# Shaping an antibody Fv against riboflavin kinase

The starting design is a 231-residue antibody Fv that the modelling cannot place with confidence on its target, riboflavin kinase from Devosia riboflavina. Every structure and verdict here comes from computation, not from measured binding.

Target: MGIRLSGCVIHGDKRGRKLGFPTANLSIAPGVELPPDGVYSCIVWLPGQTTHHGATASVGNNPTFDDVKERRVEIYIHDFDGTLYGHELNICLLTRLRDMRRFSGLDDLTGQTERDVAQSRAMLAHHALTGLLP

Starting design: VH: QVQLVQSGAEVKKPGASVKVSCKASGYTFTDYYMNWMRQAPGQGLEWMGWINPDSGGTTYADKFQGRVTFTLDTSISTAYMELSRLRSDDTAVYYCARYGDYEGYFDYWGQGTLVTVSS VL: DVVMTQSPLSLPVTLGQPASISCRSSQSLLHRSGKTYLHWYLQKPGQSPQLLIYLGSNRASGVPDRFSGSGSGTDFTLKISRVEAEDVGVYYCMQALQWPYTFGQGTKLEIK

Here is the predicted structure of the unmutated complex.
Amino acid sequence: MGIRLSGCVIHGDKRGRKLGFPTANLSIAPGVELPPDGVYSCIVWLPGQTTHHGATASVGNNPTFDDVKERRVEIYIHDFDGTLYGHELNICLLTRLRDMRRFSGLDDLTGQTERDVAQSRAMLAHHALTGLLP
Amino acid sequence: QVQLVQSGAEVKKPGASVKVSCKASGYTFTDYYMNWMRQAPGQGLEWMGWINPDSGGTTYADKFQGRVTFTLDTSISTAYMELSRLRSDDTAVYYCARYGDYEGYFDYWGQGTLVTVSS
Amino acid sequence: DVVMTQSPLSLPVTLGQPASISCRSSQSLLHRSGKTYLHWYLQKPGQSPQLLIYLGSNRASGVPDRFSGSGSGTDFTLKISRVEAEDVGVYYCMQALQWPYTFGQGTKLEIK
């Protein structure tokens, strides 16, 4: 169930860290078809781990004022404060929470991010995800 | 020591394009957004937008959307601003500036590039 | 867009005397984190702008302590306790809570 993706963390979004939601950009192999653009509730595994972490992901273009040249996968791992750079992540996108949208500023972006993370946590709390493997 | 060095002054005719470069040194180029501002002669400052040098993502102020393009060459730590379909009221000094600690302030600025648009 | 209004636009000051520049925003610049997204810059004659004060009241590196920023909500003040000749230039406030970022019109400080 859900959409499986894998990729290496190439860089984190330093702005997200300052706002309390450190995100990782994933390098997805060329030719891999991404799911529809949007914000997703998901789970993620680090290399060599069989337990998963809850996460919130965005799939699509840069969510700011203009059309983005390429689609991206950015992940905020819930309750995780370790380094992600250089790790290969396996993820499973579970529930699409909303469409991508433009923001009018920092307050708008932060407020929406808080709501997305809260919704993602609630969705994950309702699912029995025990025993899922990468 | 952080330094932003911009390309030299340009004189252009209406309808042309201009591309201004901003070479960064003294810090990790991909860690800080690059912003562009302009200042018409005798006027105040106007924010044009930013580029995230890590992802290549851009934000353009609505006023410039469709005429401005920000690009990068990360191998030489350089950002570029291209403004097309120039008009006489695009005559200004154009600045690049580094985004400080992602708190929306510009802690280091380039020296500015005068672009003059005249017939 | 958030409108930033500075007062006065021209500020002649006698050397050694205090100076005060007011900045008002058309909406609150207080973010839900408790930070105030109001910054101040000085553009000396013939130079690019330089950061003076960030997040309402923090002095940027190398800025003398005679400069101070205060205020909250929509009303902000930059103070210079004793004006020196090197302080001549145009002072700008800027908001960074909403996009596009917007600047005040500038206050030209000059010595009488």
């Amino acid at each position: 169930m859900g959409i499986r993706l894998s990729g290496c963390v190439i860089h984190g979004d330093k702005r997200g860290r300052k706002l309390g939601f450190p995100t990782a950009n994933l390098s997805i192999a060329p030719g891999v078809e991404l799911p529809p653009d949007g914000v997703y509730s998901c789970i993620v595994w680090l290399p060599g781990q069989t337990t998963h972490h809850g996460a919130t992901a965005s799939v699509g273009n840069n969510p700011t004022f203009d059309d983005v040249k390429e689609r991206r996968v950015e992940i905020y791992i819930h309750d995780f404060d370790g380094t992600l750079y250089g790790h290969e992540l396996n993820i499973c996108l579970l529930t699409r929470l909303r469409d991508m949208r433009r923001f009018s500023g920092l307050d708008d972006l932060t407020g929406q991010t808080e709501r997305d993370v809260a919704q993602s946590r609630a969705m994950l709390a309702h699912h029995a995800l025990t025993g899922l493997l990468p | 020591q952080v330094q932003l060095v911009q390309s030299g002054a340009e004189v252009k005719k209406p309808g042309a394009s201009v591309k201004v470069s901003c070479k960064a040194s003294g810090y990790t180029f991909t860690d800080y957004y690059m912003n562009w501002m302009r200042q018409a002669p005798g006027q105040g400052l106007e924010w044009m937008g930013w580029i995230n040098p890590d992802s290549g993502g851009t934000t353009y102020a609505d006023k410039f959307q469709g005429r401005v393009t920000f690009t990068l060459d990360t191998s030489i730590s350089t950002a570029y601003m291209e403004l097309s379909r120039l008009r006489s009221d695009d005559t200004a000094v154009y600045y690049c500036a580094r985004y400080g600690d992602y708190e929306g302030y510009f802690d280091y600025w380039g020296q500015g590039t005068l672009v003059t648009v005249s017939s | 867009d958030v409108v930033m209004t500075q007062s006065p636009l021209s500020l002649p000051v006698t050397l050694g005397q205090p100076a005060s520049i007011s900045c008002r925003s058309s909406q609150s610049l207080l973010h839900r984190s408790g930070k105030t997204y109001l910054h101040w810059y000085l553009q000396k004659p013939g130079q690019s702008p330089q950061l003076l004060i960030y997040l309402g009241s923090n002095r940027a590196s190398g800025v003398p302590d005679r400069f101070s920023g205060s205020g909250s909500g929509t009303d902000f003040t930059l103070k210079i306790s004793r004006v020196e000749a090197e302080d001549v230039g145009v002072y700008y406030c800027m908001q960074a809570l909403q996009w596009p970022y917007t600047f005040g019109q500038g206050t030209k400080l000059e010595i009488k």

H: and L: mark the binder's heavy and light chains, and unprefixed residues belong to the target. Numbering runs sequentially along each chain. Each variant is built on and compared with the best design so far, called the template.

## The heavy-chain loops

How does H:G57V/H:D101N, in CDR-H2 and CDR-H3, compare with the start?

Prediction: The two are about level in silico, so the start remains the template. H:V57 rests against N62 and H:N101 hydrogen-bonds to K18, but these contacts bring no clear advantage.

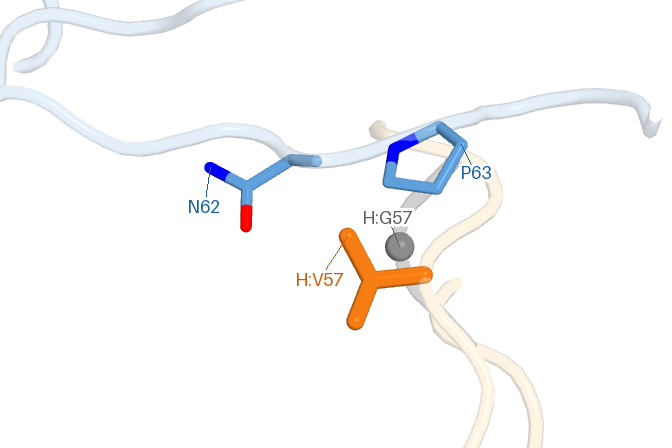
H:G57V near N62 and P63, with the old residue gray, the new one orange and target residues blue. These views use one predicted model apiece and draw its polar contacts as dashes; the description keeps to bonds found in a majority of the models.

What does H:Y99D/H:G100Y do in CDR-H3?

Prediction: The pair is predicted to be helpful and becomes the template. H:D99 makes no lasting contact, and H:Y100 only grazes the helical residues K14 and R15. The contacts explain little, so an effect on loop shape is possible.

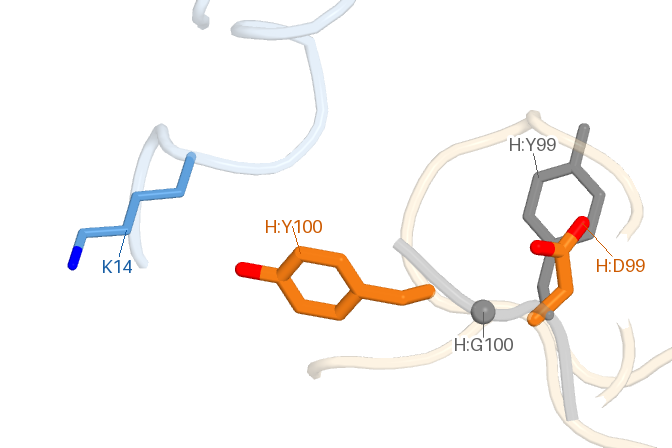
H:Y99D/H:G100Y with K14, the old binder laid onto the new pose.

## CDR-H3 and the surrounding loops

What follows from H:Y102L/H:E103W/L:H31R, spanning CDR-H3 and CDR-L1?

Prediction: This variant underperforms badly in silico and is dropped. In the template, H:Y102 lies against L19, L106 and L109, while H:E103 forms a salt bridge with K18. L:H31 meets L106, D107 and T110, hydrogen-bonding to the last. The variant has no reliable placement. Disturbed hydrophobic fit, lost charge pairing or a broken hydrogen bond could each be responsible.

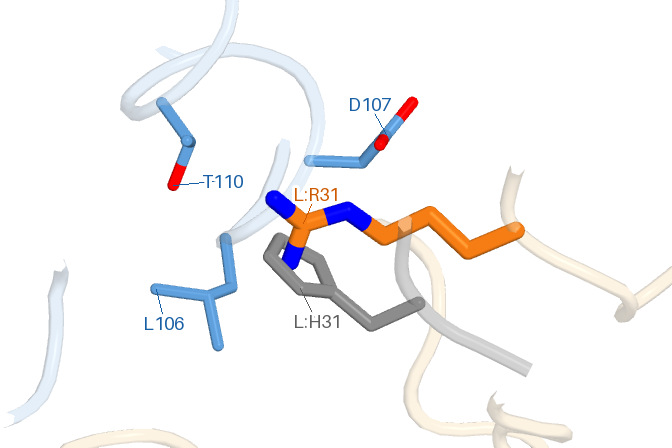
L:H31R with L106, D107 and T110.

How does H:T30W/H:D54Q/L:L97E fare, across CDR-H1, CDR-H2 and CDR-L3?

Prediction: It is predicted to be harmless but no better, and the template stands. H:W30 adds packing and a hydrogen bond with H11, while H:Q54 keeps the bond to N25 and adds one to R15. L:E97 retains the main-chain bond with L106 and bonds to the backbone of D107, but brings negative charge near that aspartate. Repulsion may offset the gains.

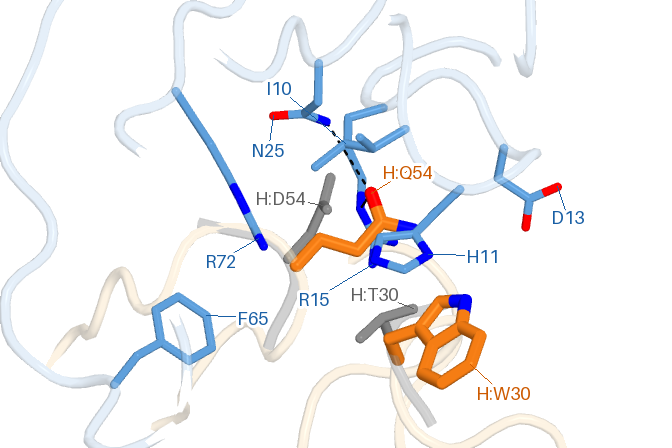
H:T30W/H:D54Q among target residues including H11, R15, N25 and R72.

What happens when CDR-H3 takes H:D99E/H:Y100G/H:E103Y?

Prediction: The variant slightly outperforms the template in silico and replaces it. Neither H:E99 nor H:G100 holds a steady contact, and H:Y103 lies against K18 without the former salt bridge. Elsewhere, H:D31 gains a salt bridge with K14, H:Y102 trades L19 and L106 for K14, and H:D54 loses its bond to N25. The small gain may reflect this rearrangement, and no single change can claim it.

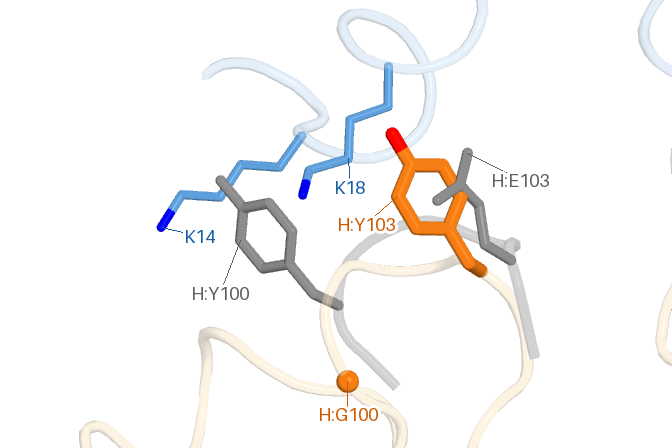
H:Y100G/H:E103Y with K14 and K18.

## The light-chain loops and their heavy-chain partners

What is the effect of H:S55F/L:W99Q, in CDR-H2 and CDR-L3?

Prediction: The pair is predicted to be very harmful and is discarded. The template's L:W99 lies along F103, S104, G105, L106 and L109, with a main-chain hydrogen bond to S104, whereas H:S55 merely brushes F65 and R72. The variant cannot be confidently positioned. Glutamine probably cannot replace the broad tryptophan ring, though a bulky H:F55 could also interfere.

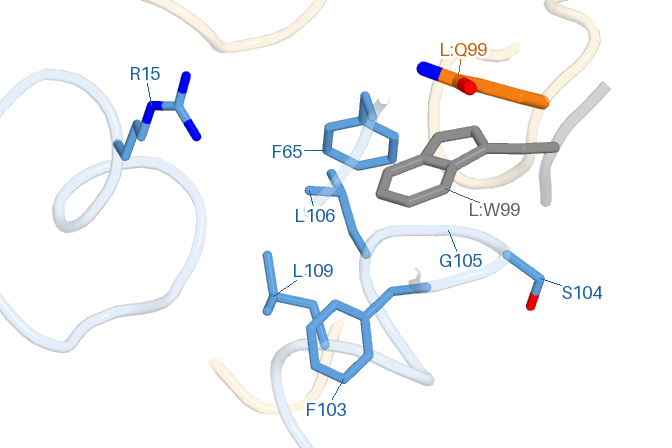
L:W99Q with target residues including F103, S104, G105, L106 and L109.

Where does H:Y103E/L:S33Y/L:A96H land, with changes in CDR-H3, CDR-L1 and CDR-L3?

Prediction: It roughly ties with the template in silico and is not kept. L:S33 and L:A96 have no stable target contacts. In their place, L:Y33 reaches T110 and hydrogen-bonds to E114, and L:H96 touches L106. H:E103 lies against K18, as the tyrosine does. Added contact alone is evidently not enough.

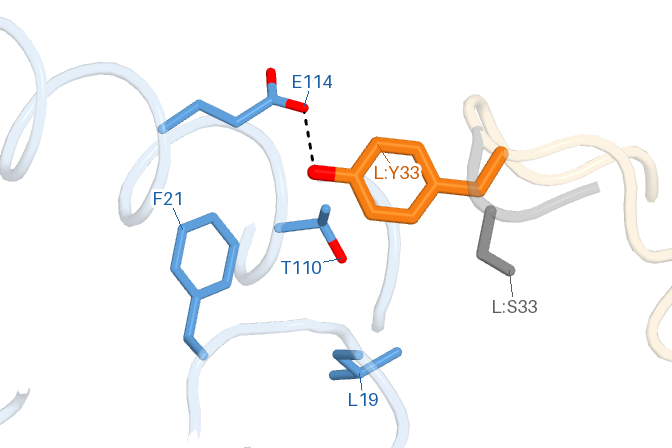
L:S33Y with L19, F21, T110 and E114.

What about H:Y103E/L:S33Y, leaving L:A96 in place?

Prediction: This pair outperforms the template in silico and is carried forward. L:Y33 again lies against T110 and E114 and bonds to the glutamate, while H:E103 now forms a salt bridge with K18. Neighbouring L:R32 gains contacts with D107.

Only L:A96H separates this variant from the previous one, so histidine appears to cancel the benefit, perhaps by crowding the loops. The shares of the two retained changes remain unknown.

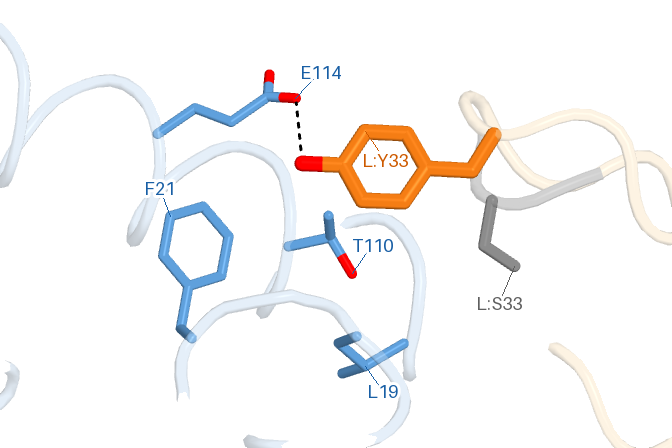
L:S33Y in this variant, shown with T110, E114, L19 and F21.

How does the template respond to H:G104D/L:L97Y, in CDR-H3 and CDR-L3?

Prediction: These changes are predicted to be strongly harmful, and neither is kept. Unlike the glycine, H:D104 engages K18, forming a salt bridge, as does H:E99. However, H:D101 and H:E103 lose theirs. L:Y97 keeps the main-chain bond with L106 and touches D107, while L:R32 loses its backbone bond to D107. The new contacts may displace better ones, or CDR-H3 may need glycine's flexibility.

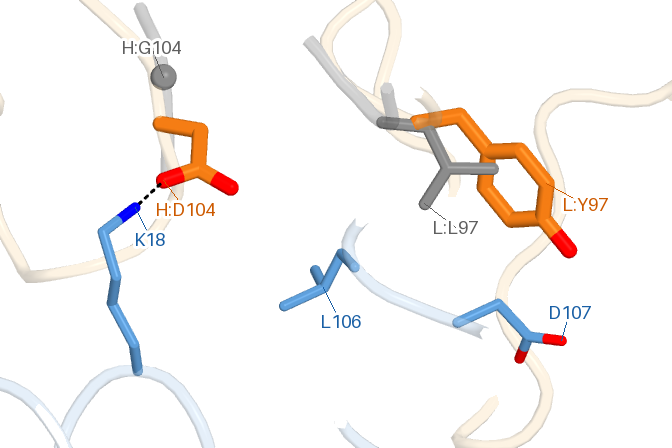
H:G104D/L:L97Y with K18, L106 and D107.

## Around CDR-H2 and CDR-L1

What comes of H:T30D/H:S55E/H:G56S/H:T59Y/L:Q98Y, spread over CDR-H1, CDR-H2 and CDR-L3?

Prediction: The set is predicted to be slightly helpful and becomes the template. The backbone of H:E55 hydrogen-bonds to R72, a strand residue that the serine only skims, and H:S56 lightly touches it too. H:D30 and H:Y59 have no steady partners, and L:Y98 grazes S104 and G105 as the glutamine does. A better fit near R72 is plausible, but no change is isolated.

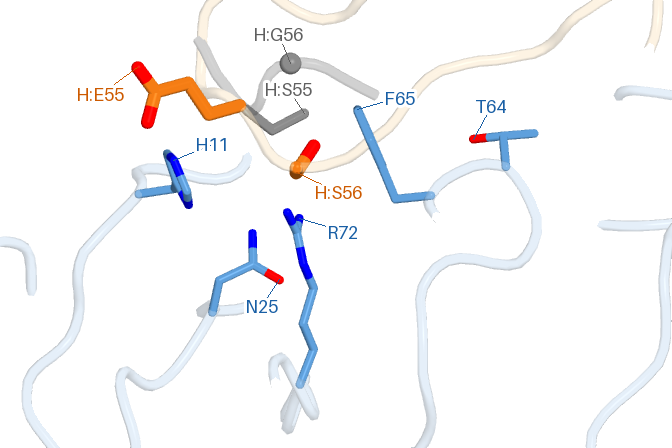
H:S55E/H:G56S with H11, N25, T64, F65 and R72.

Does H:D30T/H:Y59F shift the result?

Prediction: The pair is predicted to be harmless, with no clear gain, so the template stays. Neither H:D30 nor H:T30 engages the target. H:F59 gains packing against R102, while H:E55 comes near the like-charged E74, and these effects may cancel.

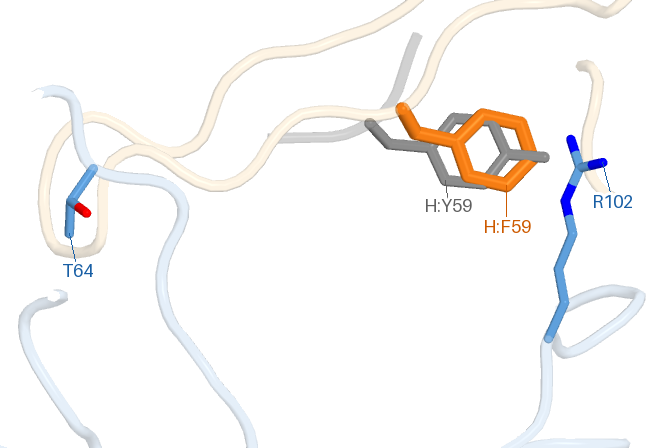
H:Y59F with T64 and R102.

How does H:E55Q/L:R32T/L:L97M compare?

Prediction: It underperforms in silico and is set aside. In CDR-L1, L:R32 stretches along D107, T110 and G111 and forms salt bridges with D107 and E114, whereas L:T32 scarcely reaches D107. L:Y33 also loses its bond to E114, and H:Y33 its bond to R15. H:Q55 trades the hydrogen bond to R72 for packing, and L:M97 keeps the main-chain bond with L106. Losing arginine is a likely cause, though the other changes may contribute.

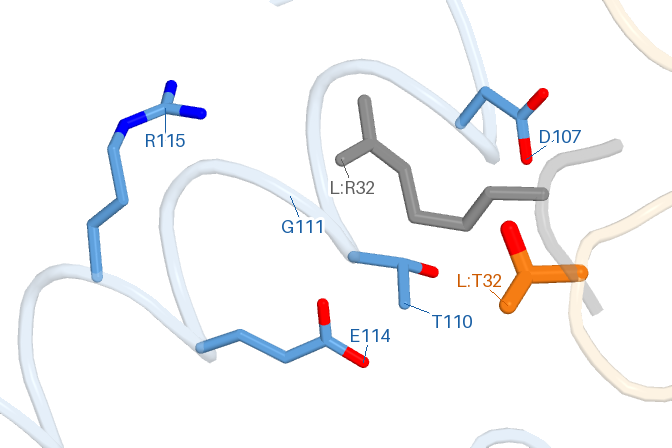
L:R32T with D107, T110, G111, E114 and R115.

What does H:D30T/H:S56G do by restoring two starting residues?

Prediction: The variant is about neutral in silico, leaving the template unchanged. H:T30, like the aspartate, has no steady partner. H:G56 gives up only a faint touch on R72, and L:W99 gains contact with L109. Neither replaced side chain seems essential.

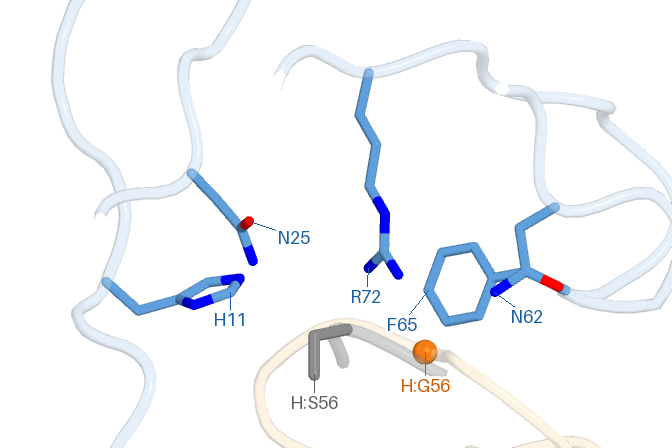
H:S56G with H11, N25, N62, F65 and R72.

What is the effect of L:R32Y alone?

Prediction: It underperforms by a wide margin in silico and is rejected. L:Y32 keeps the hydrogen bond from its backbone to D107 but loses arginine's salt bridges and packing, and L:Y33 no longer rests against E114. This single change isolates the position. A long, positive side chain appears to suit the acidic D107 and E114, despite nearby R115.

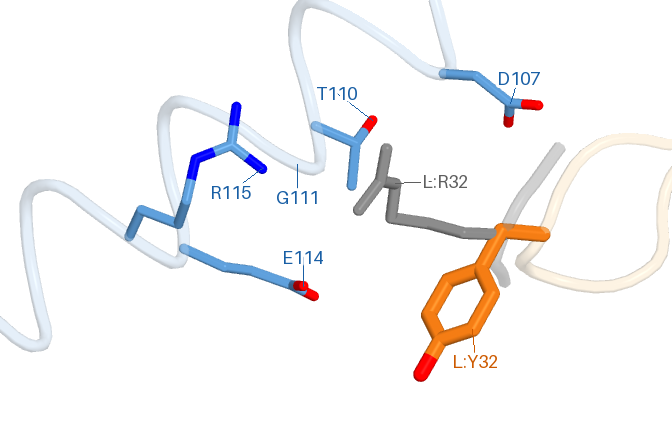
L:R32Y with D107, T110, G111, E114 and R115.

## The whole interface

The best design carries H:T30D/H:S55E/H:G56S/H:T59Y/H:Y99E/L:S33Y/L:Q98Y. It far outperforms the start in silico, although confidence in its predicted interface is only moderate.

Final design: VH: QVQLVQSGAEVKKPGASVKVSCKASGYTFDDYYMNWMRQAPGQGLEWMGWINPDESGTYYADKFQGRVTFTLDTSISTAYMELSRLRSDDTAVYYCAREGDYEGYFDYWGQGTLVTVSS VL: DVVMTQSPLSLPVTLGQPASISCRSSQSLLHRYGKTYLHWYLQKPGQSPQLLIYLGSNRASGVPDRFSGSGSGTDFTLKISRVEAEDVGVYYCMQALYWPYTFGQGTKLEIK

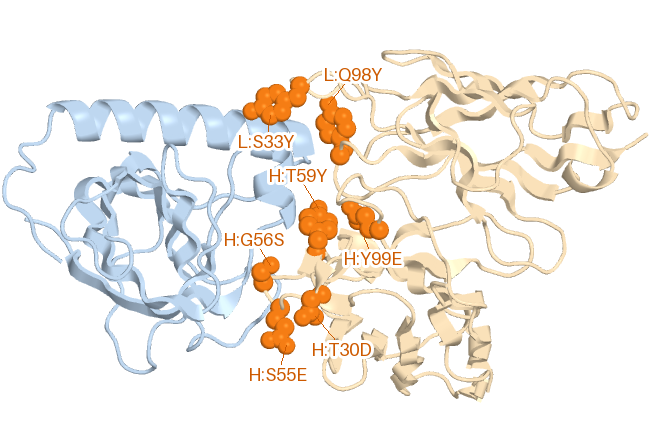
The final complex, with the target pale blue, the binder pale orange and side chains that differ from the start as orange spheres.

Along the target helix from L106 to R115, the predictions favor arginine at L:32, the best-isolated preference, to pair with D107 and E114. With less certainty, they favor rings that can also hydrogen-bond, L:H31 and L:Y33, and a large aromatic, L:W99, against the loop from F103 to G105. Main-chain bonds from L:L97 and L:W99 complete this side.

Along the helix bearing K14, R15 and K18, the favored pattern is acidic and aromatic. H:D31 pairs with K14, H:D101 and H:E103 pair with K18, and H:Y33 and H:Y102 lie against R15. CDR-H2 adds backbone bonds to H11 and R72, while H:30 appears tolerant.

The predictions argue against replacing L:R32 or putting histidine at L:96. Combined changes also suggest caution about removing the rings of L:W99, L:H31 or H:Y102, adding aromatic bulk at H:55 or L:97, or crowding another acid toward K18 in place of H:G104.